A tryptophan on a beta strand, with tyrosines nearby, marks this site on a MATH domain-containing protein from Caenorhabditis tropicalis. The binder is a nanobody of 121 residues. Nothing here has been tested at the bench: all structures and all changes in binding are computed.

Target sequence: MDKGEWKSSLMKYHFNIPLNVIIDHRNDHLDVWFYCKRNSSIPWSVQCAFQIQIVHPSGKTKSEEQEMVFKTPQGYCWYHFMKWEEMKKEYLVGDQLTVSVNVVINKITGICVNSCSTPYLVSWKKPKFFFLN

Starting nanobody: QVQLVESGGGLVQAGGSLRLSCTASGYTLSKFSMAWYRQAPGKERELVAAIQSNGSTNYADSVKGRFTISRDNTKNTVSLQMDSLKPEDTAVYYCNAPEVIFDDDDLYNFWGQGTQVTVSS

This is the structural model for those sequences.
Amino acid sequence: MDKGEWKSSLMKYHFNIPLNVIIDHRNDHLDVWFYCKRNSSIPWSVQCAFQIQIVHPSGKTKSEEQEMVFKTPQGYCWYHFMKWEEMKKEYLVGDQLTVSVNVVINKITGICVNSCSTPYLVSWKKPKFFFLN
Amino acid sequence: QVQLVESGGGLVQAGGSLRLSCTASGYTLSKFSMAWYRQAPGKERELVAAIQSNGSTNYADSVKGRFTISRDNTKNTVSLQMDSLKPEDTAVYYCNAPEVIFDDDDLYNFWGQGTQVTVSS
Repeated sequence: MDKGEWKSSLMKYHFNIPLNVIIDHRNDHLDVWFYCKRNSSIPWSVQCAFQIQIVHPSGKTKSEEQEMVFKTPQGYCWYHFMKWEEMKKEYLVGDQLTVSVNVVINKITGICVNSCSTPYLVSWKKPKFFFLN
Repeated sequence: QVQLVESGGGLVQAGGSLRLSCTASGYTLSKFSMAWYRQAPGKERELVAAIQSNGSTNYADSVKGRFTISRDNTKNTVSLQMDSLKPEDTAVYYCNAPEVIFDDDDLYNFWGQGTQVTVSS
């Protein structure tokens, strides 16, 4: 039985595409998930490039990146992103972990506002966020 | 209820092969990430291999090139092919499946009971 479950930070982006970053404590490590929660019976897709950085107080980062095409509610996990004790000892400031998320949506189909026949390339910059546990 | 049942463990000589299987009920493996972990006596449980919802795979450095994780969506089964086995691969192997609960974004872990793999020298 896994013992170290931990609550995630939720971040949503616009265009009715609910994208989340989830940080989870498992087996003495921090696992990081990038998750698309969009659920629709009408066929859709989101081609998404994403980068997750955990930011040390010195400004250095530990970074991972991935690209996926989401067509259902699903996620990607970087298992063992960082040891939990390393994160607690070196990365927290006042019980806060700084996580930087870069997301580029390269292509959307089946998701539109009032004009549904025109799939277009959409790109936007990530917000920076802080996260408390 | 989600249940994970492992099979395929046993005793094998060094250099041999085993194939572990994990069959899920109450959980659709093709929608979610699945992983194999192992725990040797006196050691921490460690990740061995994972298969993502998009089909990409991840391996511990100690098993790369020797182990292969795969998924059969028609049987709702994830397998671990273990080749070129070494005595240090001796451990209890656990199948792990998270389930995402959308109402507060918690991940719940589901674990099988484990299957013993013993590699004799």

Numbering is sequential along each chain and follows no antibody scheme. The tryptophan is the target's Trp33, and the nanobody's Ser33, Pro98 and Leu107 start out against it. The target's Tyr79 meets the nanobody's Ala35, Leu47 and Ala50. CDR2 lies along the target strand from Gln74 to Cys77, while CDR3 reaches across to the target's Ile22, Tyr35 and Lys37. Each step makes replacements in the current lead, the best nanobody so far, and is judged against it.

The first step is Gln52→Ile in CDR2, where the glutamine rests against the target's Tyr76 and hydrogen-bonds to the backbone of its Cys77. The variant is a far poorer predicted binder, and no reliable complex emerges. Isoleucine's side chain cannot make that hydrogen bond, and it may be costly to cover a polar backbone group with a hydrocarbon.

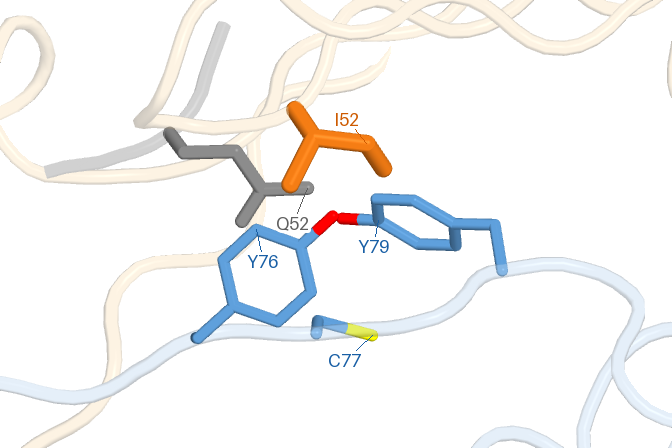
Gln52→Ile near the target's Tyr76, Cys77 and Tyr79, with the old side chain in gray, the new one in orange and target residues in blue. Each close-up shows one of several predicted models, with close polar atoms joined by dashes; the discussion ignores those that don't recur across predictions.

Next come Pro98→Gln and Ile101→Val, both in CDR3. The proline lies against the target's Trp33, and the isoleucine has no consistent partner. Together they are predicted to improve binding, and both pass into the current lead. Gln98 contacts the target's Arg26 as well as Trp33, while Val101 only grazes its Lys37. A longer, polar side chain may suit the edge of the aromatic patch, but neither replacement can be credited alone.

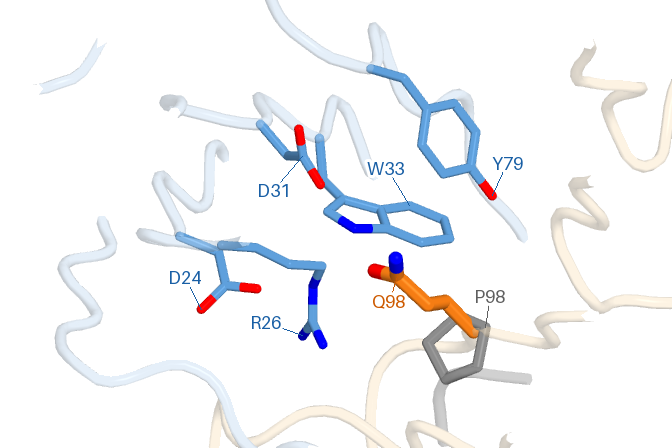
Pro98→Gln among the target's Arg26, Asp31, Trp33 and Tyr79.

Val100→Asn changes a CDR3 residue nestled among the target's Ile22, Trp33 and Tyr35. This is predicted to impair binding severely, leaving the nanobody's placement uncertain. The two side chains are similar in size, so the likely problem is an amide that must shed its water to sit on a largely nonpolar surface.

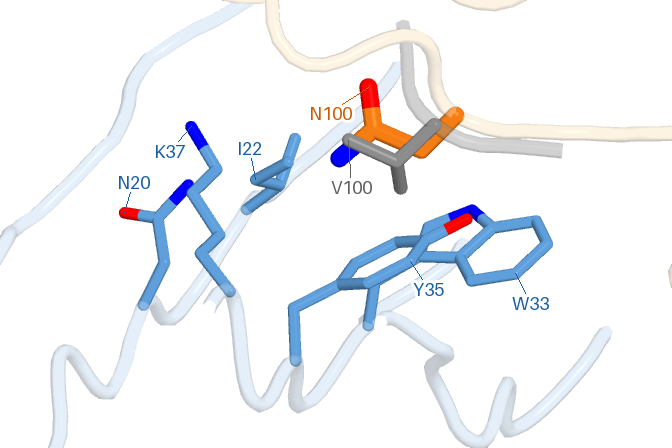
Val100→Asn beside the target's Ile22, Trp33 and Tyr35.

Lys31→Pro in CDR1 is paired with Asn54→Asp in CDR2. The lysine brushes the target's Thr72 and Pro73, and the asparagine leans on its Met68. The result is a much poorer predicted binder with no dependable pose. Proline could distort CDR1, or aspartate could be repelled by the target's nearby Glu67; the pair does not separate these possibilities.

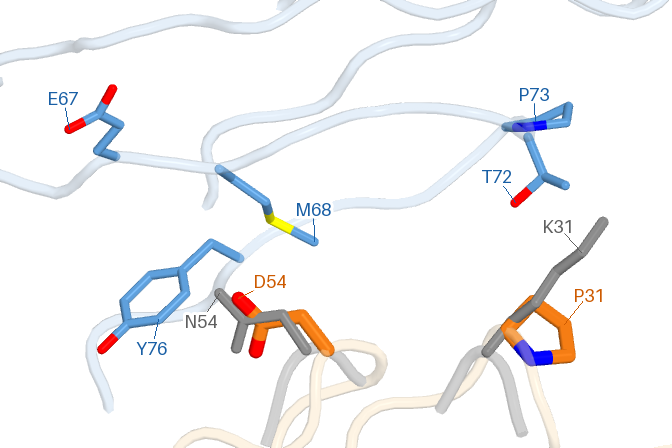
Lys31→Pro and Asn54→Asp with the target's Glu67, Met68, Thr72 and Pro73.

Phe110→Leu alters a CDR3 residue with no lasting contact to the target. It is predicted to impair binding. The leucine finds no partner either, but the nanobody's Leu107 leaves the target's Lys7, and its Asp105 gains a hydrogen bond to the target's Asn20. Direct contacts do not explain the result; the ring may help hold CDR3 in shape.

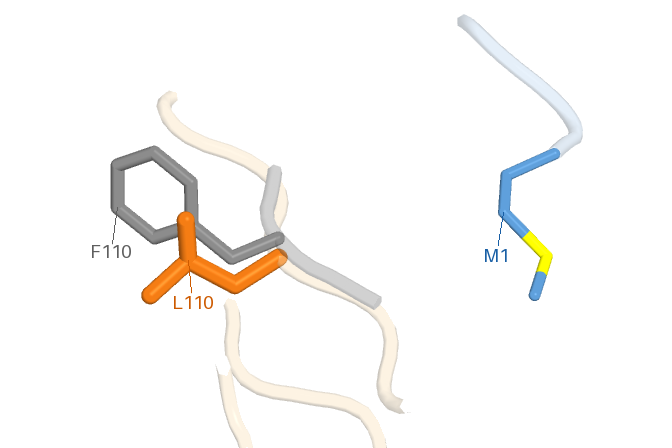
Phe110→Leu with the target's Met1.

Gln52→Asn shortens the side chain that touches the target's Tyr76 and Cys77 and bonds to the Cys77 backbone. This variant is a better predicted binder and becomes the current lead. Asn52 keeps the hydrogen bond and the Tyr76 contact. The nanobody's Asn54 now also meets Tyr76, and its Asn58 and Asn96 bond to the target's Tyr79 backbone and Arg26, respectively, although other hydrogen bonds disappear. The shorter amide probably makes the same bond with less flexibility to give up.

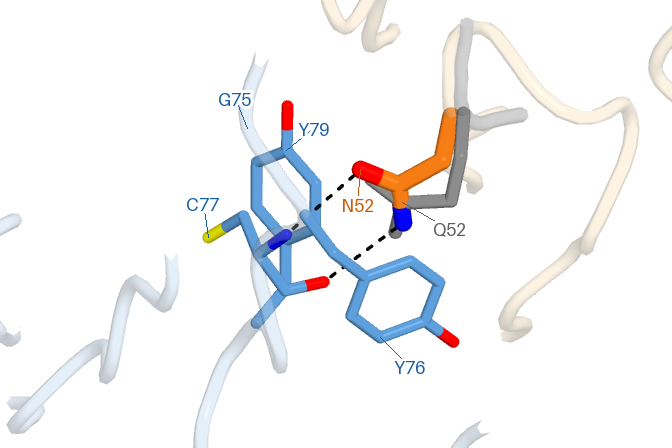
Gln52→Asn along the target's Gly75, Tyr76, Cys77 and Tyr79.

In CDR3, Asp104→Thr replaces a residue that hydrogen-bonds through its own backbone to the target's Lys37. Predicted binding is essentially unchanged, so the aspartate stays. Threonine makes the same bond, which suggests that the main chain matters more here than the charge.

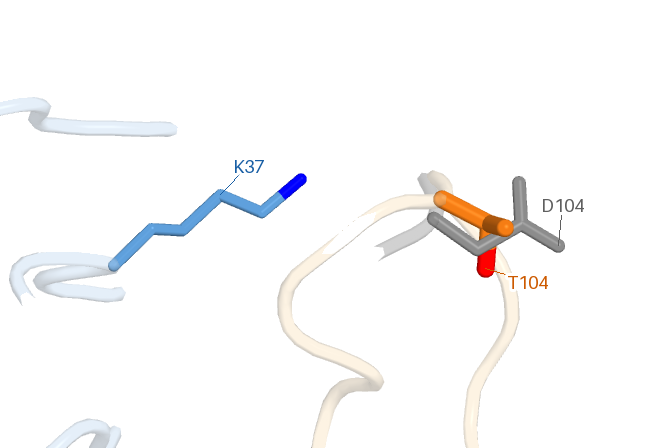
Asp104→Thr beside the target's Lys37.

Asp105→Glu lengthens the neighboring acid, which forms a salt bridge with the target's Lys37 and a hydrogen bond with its Ser9. The variant is neither a better nor a poorer predicted binder, and it is not adopted. Glu105 keeps Ser9 but loses the salt bridge. New packing, of the nanobody's Phe102 on Lys37 and its Val100 on the target's Ile22, may make up the difference.

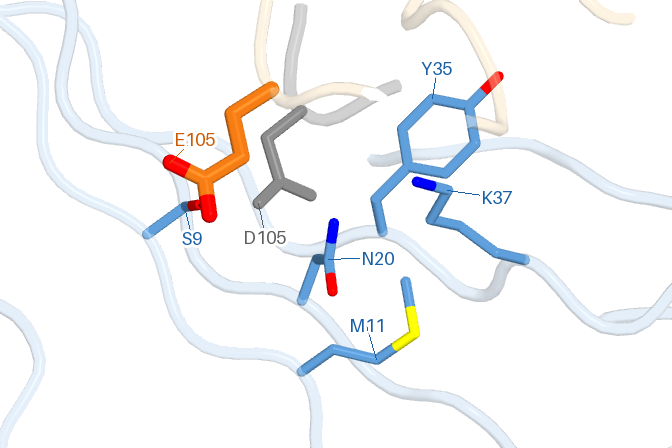
Asp105→Glu near the target's Ser9, Asn20 and Lys37.

Asn52→Ile returns to the amide that sits against the target's Tyr76 and bonds to its Cys77 backbone. The predicted loss of binding is large, and again no trustworthy complex forms. With glutamine and asparagine both accepted and isoleucine disfavored in two backgrounds, this position appears to need a hydrogen-bonding side chain, though isoleucine's branched shape could also be at fault.

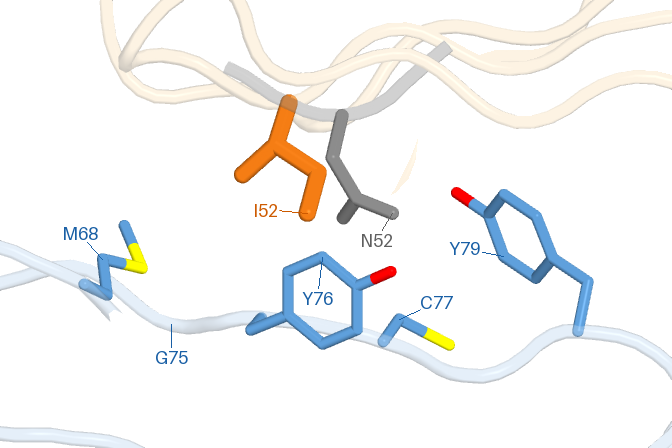
Asn52→Ile near the target's Tyr76, Cys77 and Tyr79.

Ser56→Tyr in CDR2 comes with Asp104→Ser in CDR3. Ser56 touches the target's Tyr76, and Asp104 has its backbone bond to the target's Lys37. The combination is a poorer predicted binder. Tyr56 reaches the target's Gln66 as well as Tyr76, while Ser104 retains only a glancing contact with Lys37. Either the added bulk or the lost bond could be responsible.

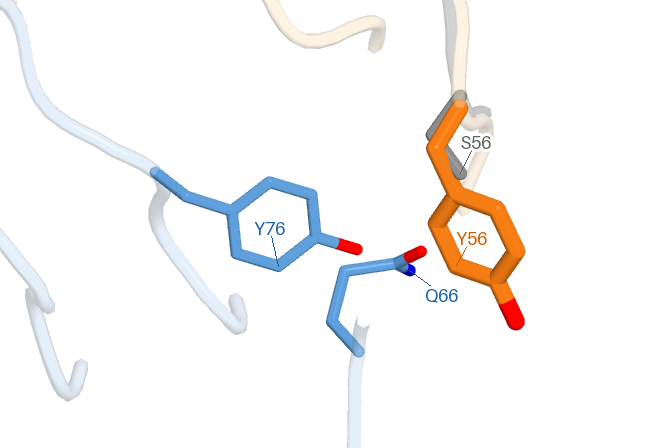
Ser56→Tyr with the target's Gln66 and Tyr76.

The following step combines Asn54→Tyr and Val100→Gly. The asparagine contacts the target's Met68 and Tyr76, and the valine its Tyr35. These are predicted to impair binding sharply, and the model cannot place the variant with confidence. Glycine removes the nonpolar side chain at a position already sensitive to asparagine, but crowding by the new tyrosine is just as possible.

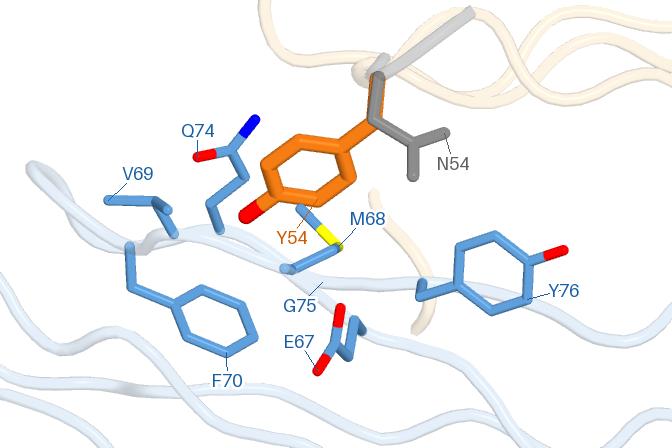
Asn54→Tyr, laid onto the earlier design's pose, near the target's Glu67, Met68 and Tyr76.

Leu107→Ile rearranges a CDR3 side chain that touches the target's Lys7, Ile22 and Trp33. The swap is predicted to improve binding and is carried forward. Of those partners, Ile107 keeps only Trp33 in this model. Elsewhere the nanobody's Ser33, Tyr37 and Ser56 gain hydrogen bonds to the target's Tyr79, Asn27 and Tyr76, respectively, while bonds to its Arg26 vanish. The local contacts do not account for the gain; branching nearer the backbone may steady the loop and reseat the nanobody.

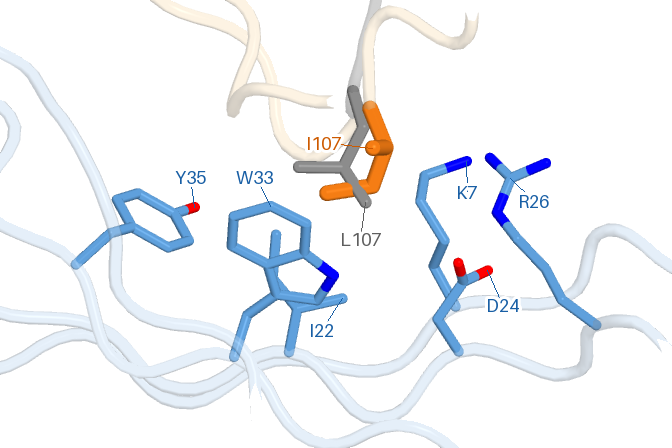
Leu107→Ile among the target's Lys7, Ile22, Asp24 and Trp33.

Asp105→His replaces the acid that, in the current lead, pairs with the target's Lys37 and hydrogen-bonds to its Asn20. A poorer predicted binder results. His105 manages a hydrogen bond to Lys37, but the nanobody's Glu99 loses the target's Gln74 and Gly75. Since glutamate was tolerated without a salt bridge, the inference is that this spot prefers a negative charge even without that exact pairing.

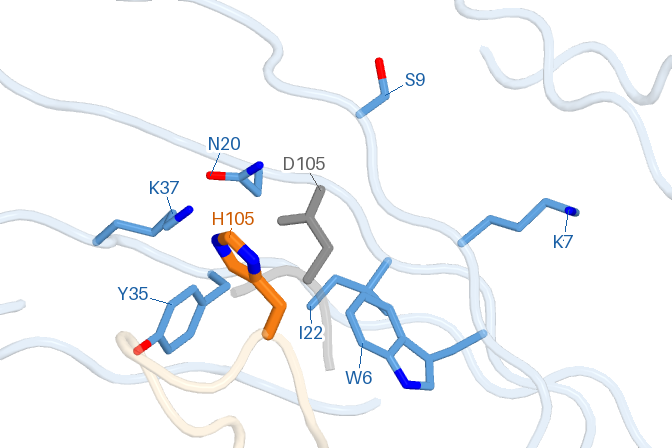
Asp105→His near the target's Ser9, Asn20 and Lys37.

With Ile107→His, the residue replaced is one that rests on the target's Trp33. Predicted binding drops steeply. His107 leaves the tryptophan and only skims the target's Lys7 and Asp24, and the recently gained bonds to its Tyr79 and Asn27 go too. A flat, polar ring seems a poor substitute for the aliphatic surface that leucine and isoleucine both supply.

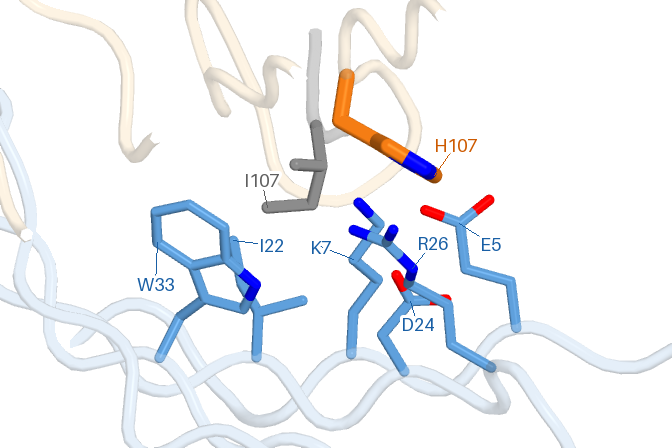
Ile107→His with the target's Lys7, Ile22, Asp24 and Trp33.

Ala50→Trp greatly enlarges a CDR2 residue in contact with the target's Tyr79. It makes no appreciable difference to predicted binding, and alanine is retained. Trp50 still lies against Tyr79, while the surrounding hydrogen bonds reshuffle: the nanobody's Tyr37 gains one to the target's His80, and its Asn58 loses one to the Tyr79 backbone. There appears to be room for a large ring but little reward for it.

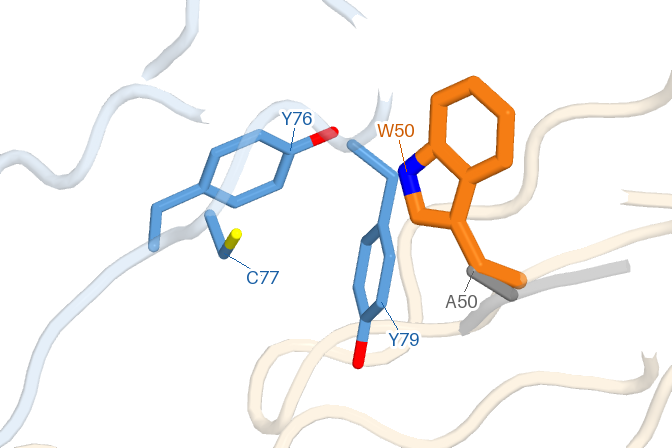
Ala50→Trp beside the target's Tyr76, Cys77 and Tyr79.

Ser33→Ala removes a CDR1 hydroxyl. The serine touches the target's Trp33 and Tyr79 and hydrogen-bonds to the latter. The alanine variant is a better predicted binder and takes over as the current lead. Ala33 contacts both rings and bonds to Tyr79 through its backbone instead. The nanobody's Tyr37 gains contacts with the target's Tyr79 and His80, and its Lys31 bonds to the target's Pro73 backbone. A methyl group probably suits this aromatic setting, with the main chain supplying the polar partner.

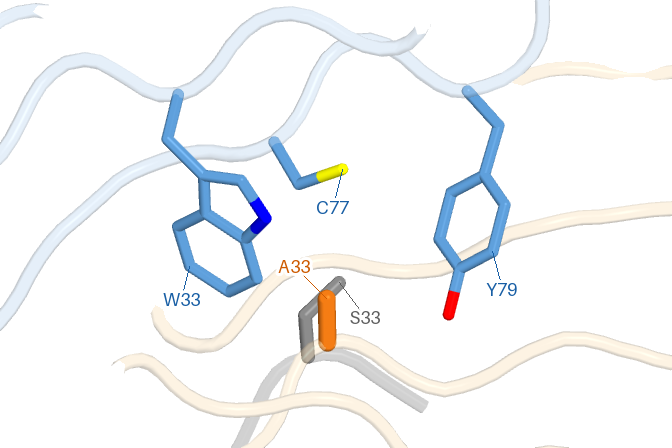
Ser33→Ala with the target's Trp33, Cys77 and Tyr79.

Gln98→Asn and Glu99→Met change adjacent CDR3 residues. The glutamine now lies against the target's Tyr79, and the glutamate both touches and hydrogen-bonds to its Tyr35. The double variant is a far poorer predicted binder. Asn98 contacts the target's Trp33 and bonds to Tyr79, but Met99 gives up Tyr35 and scarcely reaches Trp33. The nanobody's Tyr37 also loses its hold on Tyr79 and its bond to the target's His80. Losing the acid's hydrogen bond is a plausible cause, though neither replacement is tested alone.

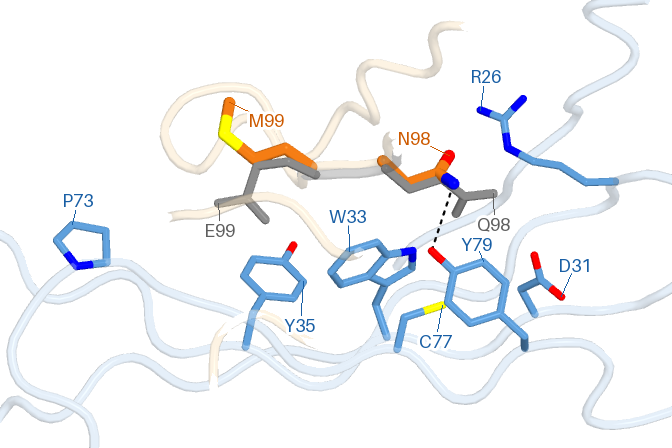
Gln98→Asn and Glu99→Met among the target's Trp33, Tyr35 and Tyr79.

Asp105→Gly strips away a side chain that here bonds to the target's Ser9, touches its Ile22 and forms the salt bridge with its Lys37. This is predicted to impair binding, and the current lead stands. Gly105 makes only faint contact with the target's Ile22 and Tyr35. The result fits a preference for an acid, and glycine may also loosen the loop.

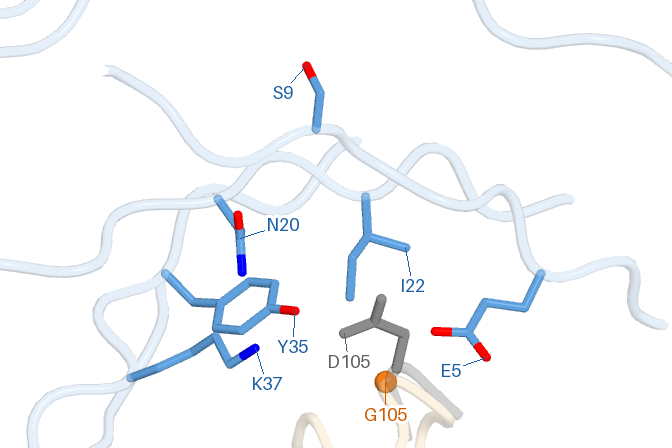
Asp105→Gly near the target's Ser9, Ile22, Tyr35 and Lys37.

The best design overall carries Ser33→Ala, Gln52→Asn, Pro98→Gln, Ile101→Val and Leu107→Ile. It is a far better predicted binder than the starting nanobody, and its interface is modelled with confidence.

Final nanobody: QVQLVESGGGLVQAGGSLRLSCTASGYTLSKFAMAWYRQAPGKERELVAAINSNGSTNYADSVKGRFTISRDNTKNTVSLQMDSLKPEDTAVYYCNAQEVVFDDDDIYNFWGQGTQVTVSS

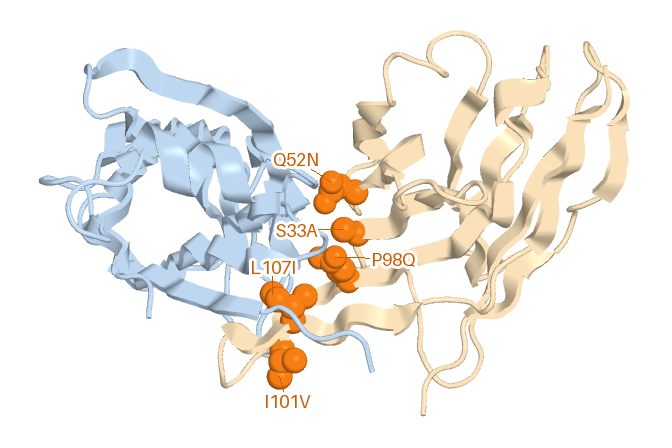
The whole final complex, with the target in pale blue, the nanobody in pale orange and the side chains that differ from the start as orange spheres.

For this target, the predictions favor compact nonpolar side chains around its Trp33: alanine at nanobody position 33, valine at 100 and isoleucine at 107. The last two also cover the target's Ile22 in the final model. The target's Tyr79 is surrounded by the nanobody's Ala33, Ala35, Tyr37, Leu47, Ala50 and Gln98, and extra bulk at position 50 brings no predicted gain.

Around that core, the predictions favor specific polar partners. Nanobody position 52 does best with a short amide bonded to the target's Cys77 backbone, and position 105 with an acid near the target's Ser9 and Lys37. Glu99, bonded to the target's Tyr35, and Asn54, beside its Met68 and Tyr76, look worth keeping, although both are changed only in pairs. The replacements to avoid are isoleucine at 52, polar residues such as asparagine at 100 or histidine at 107, histidine or glycine at 105, and leucine in place of Phe110, which seems to matter without touching the target.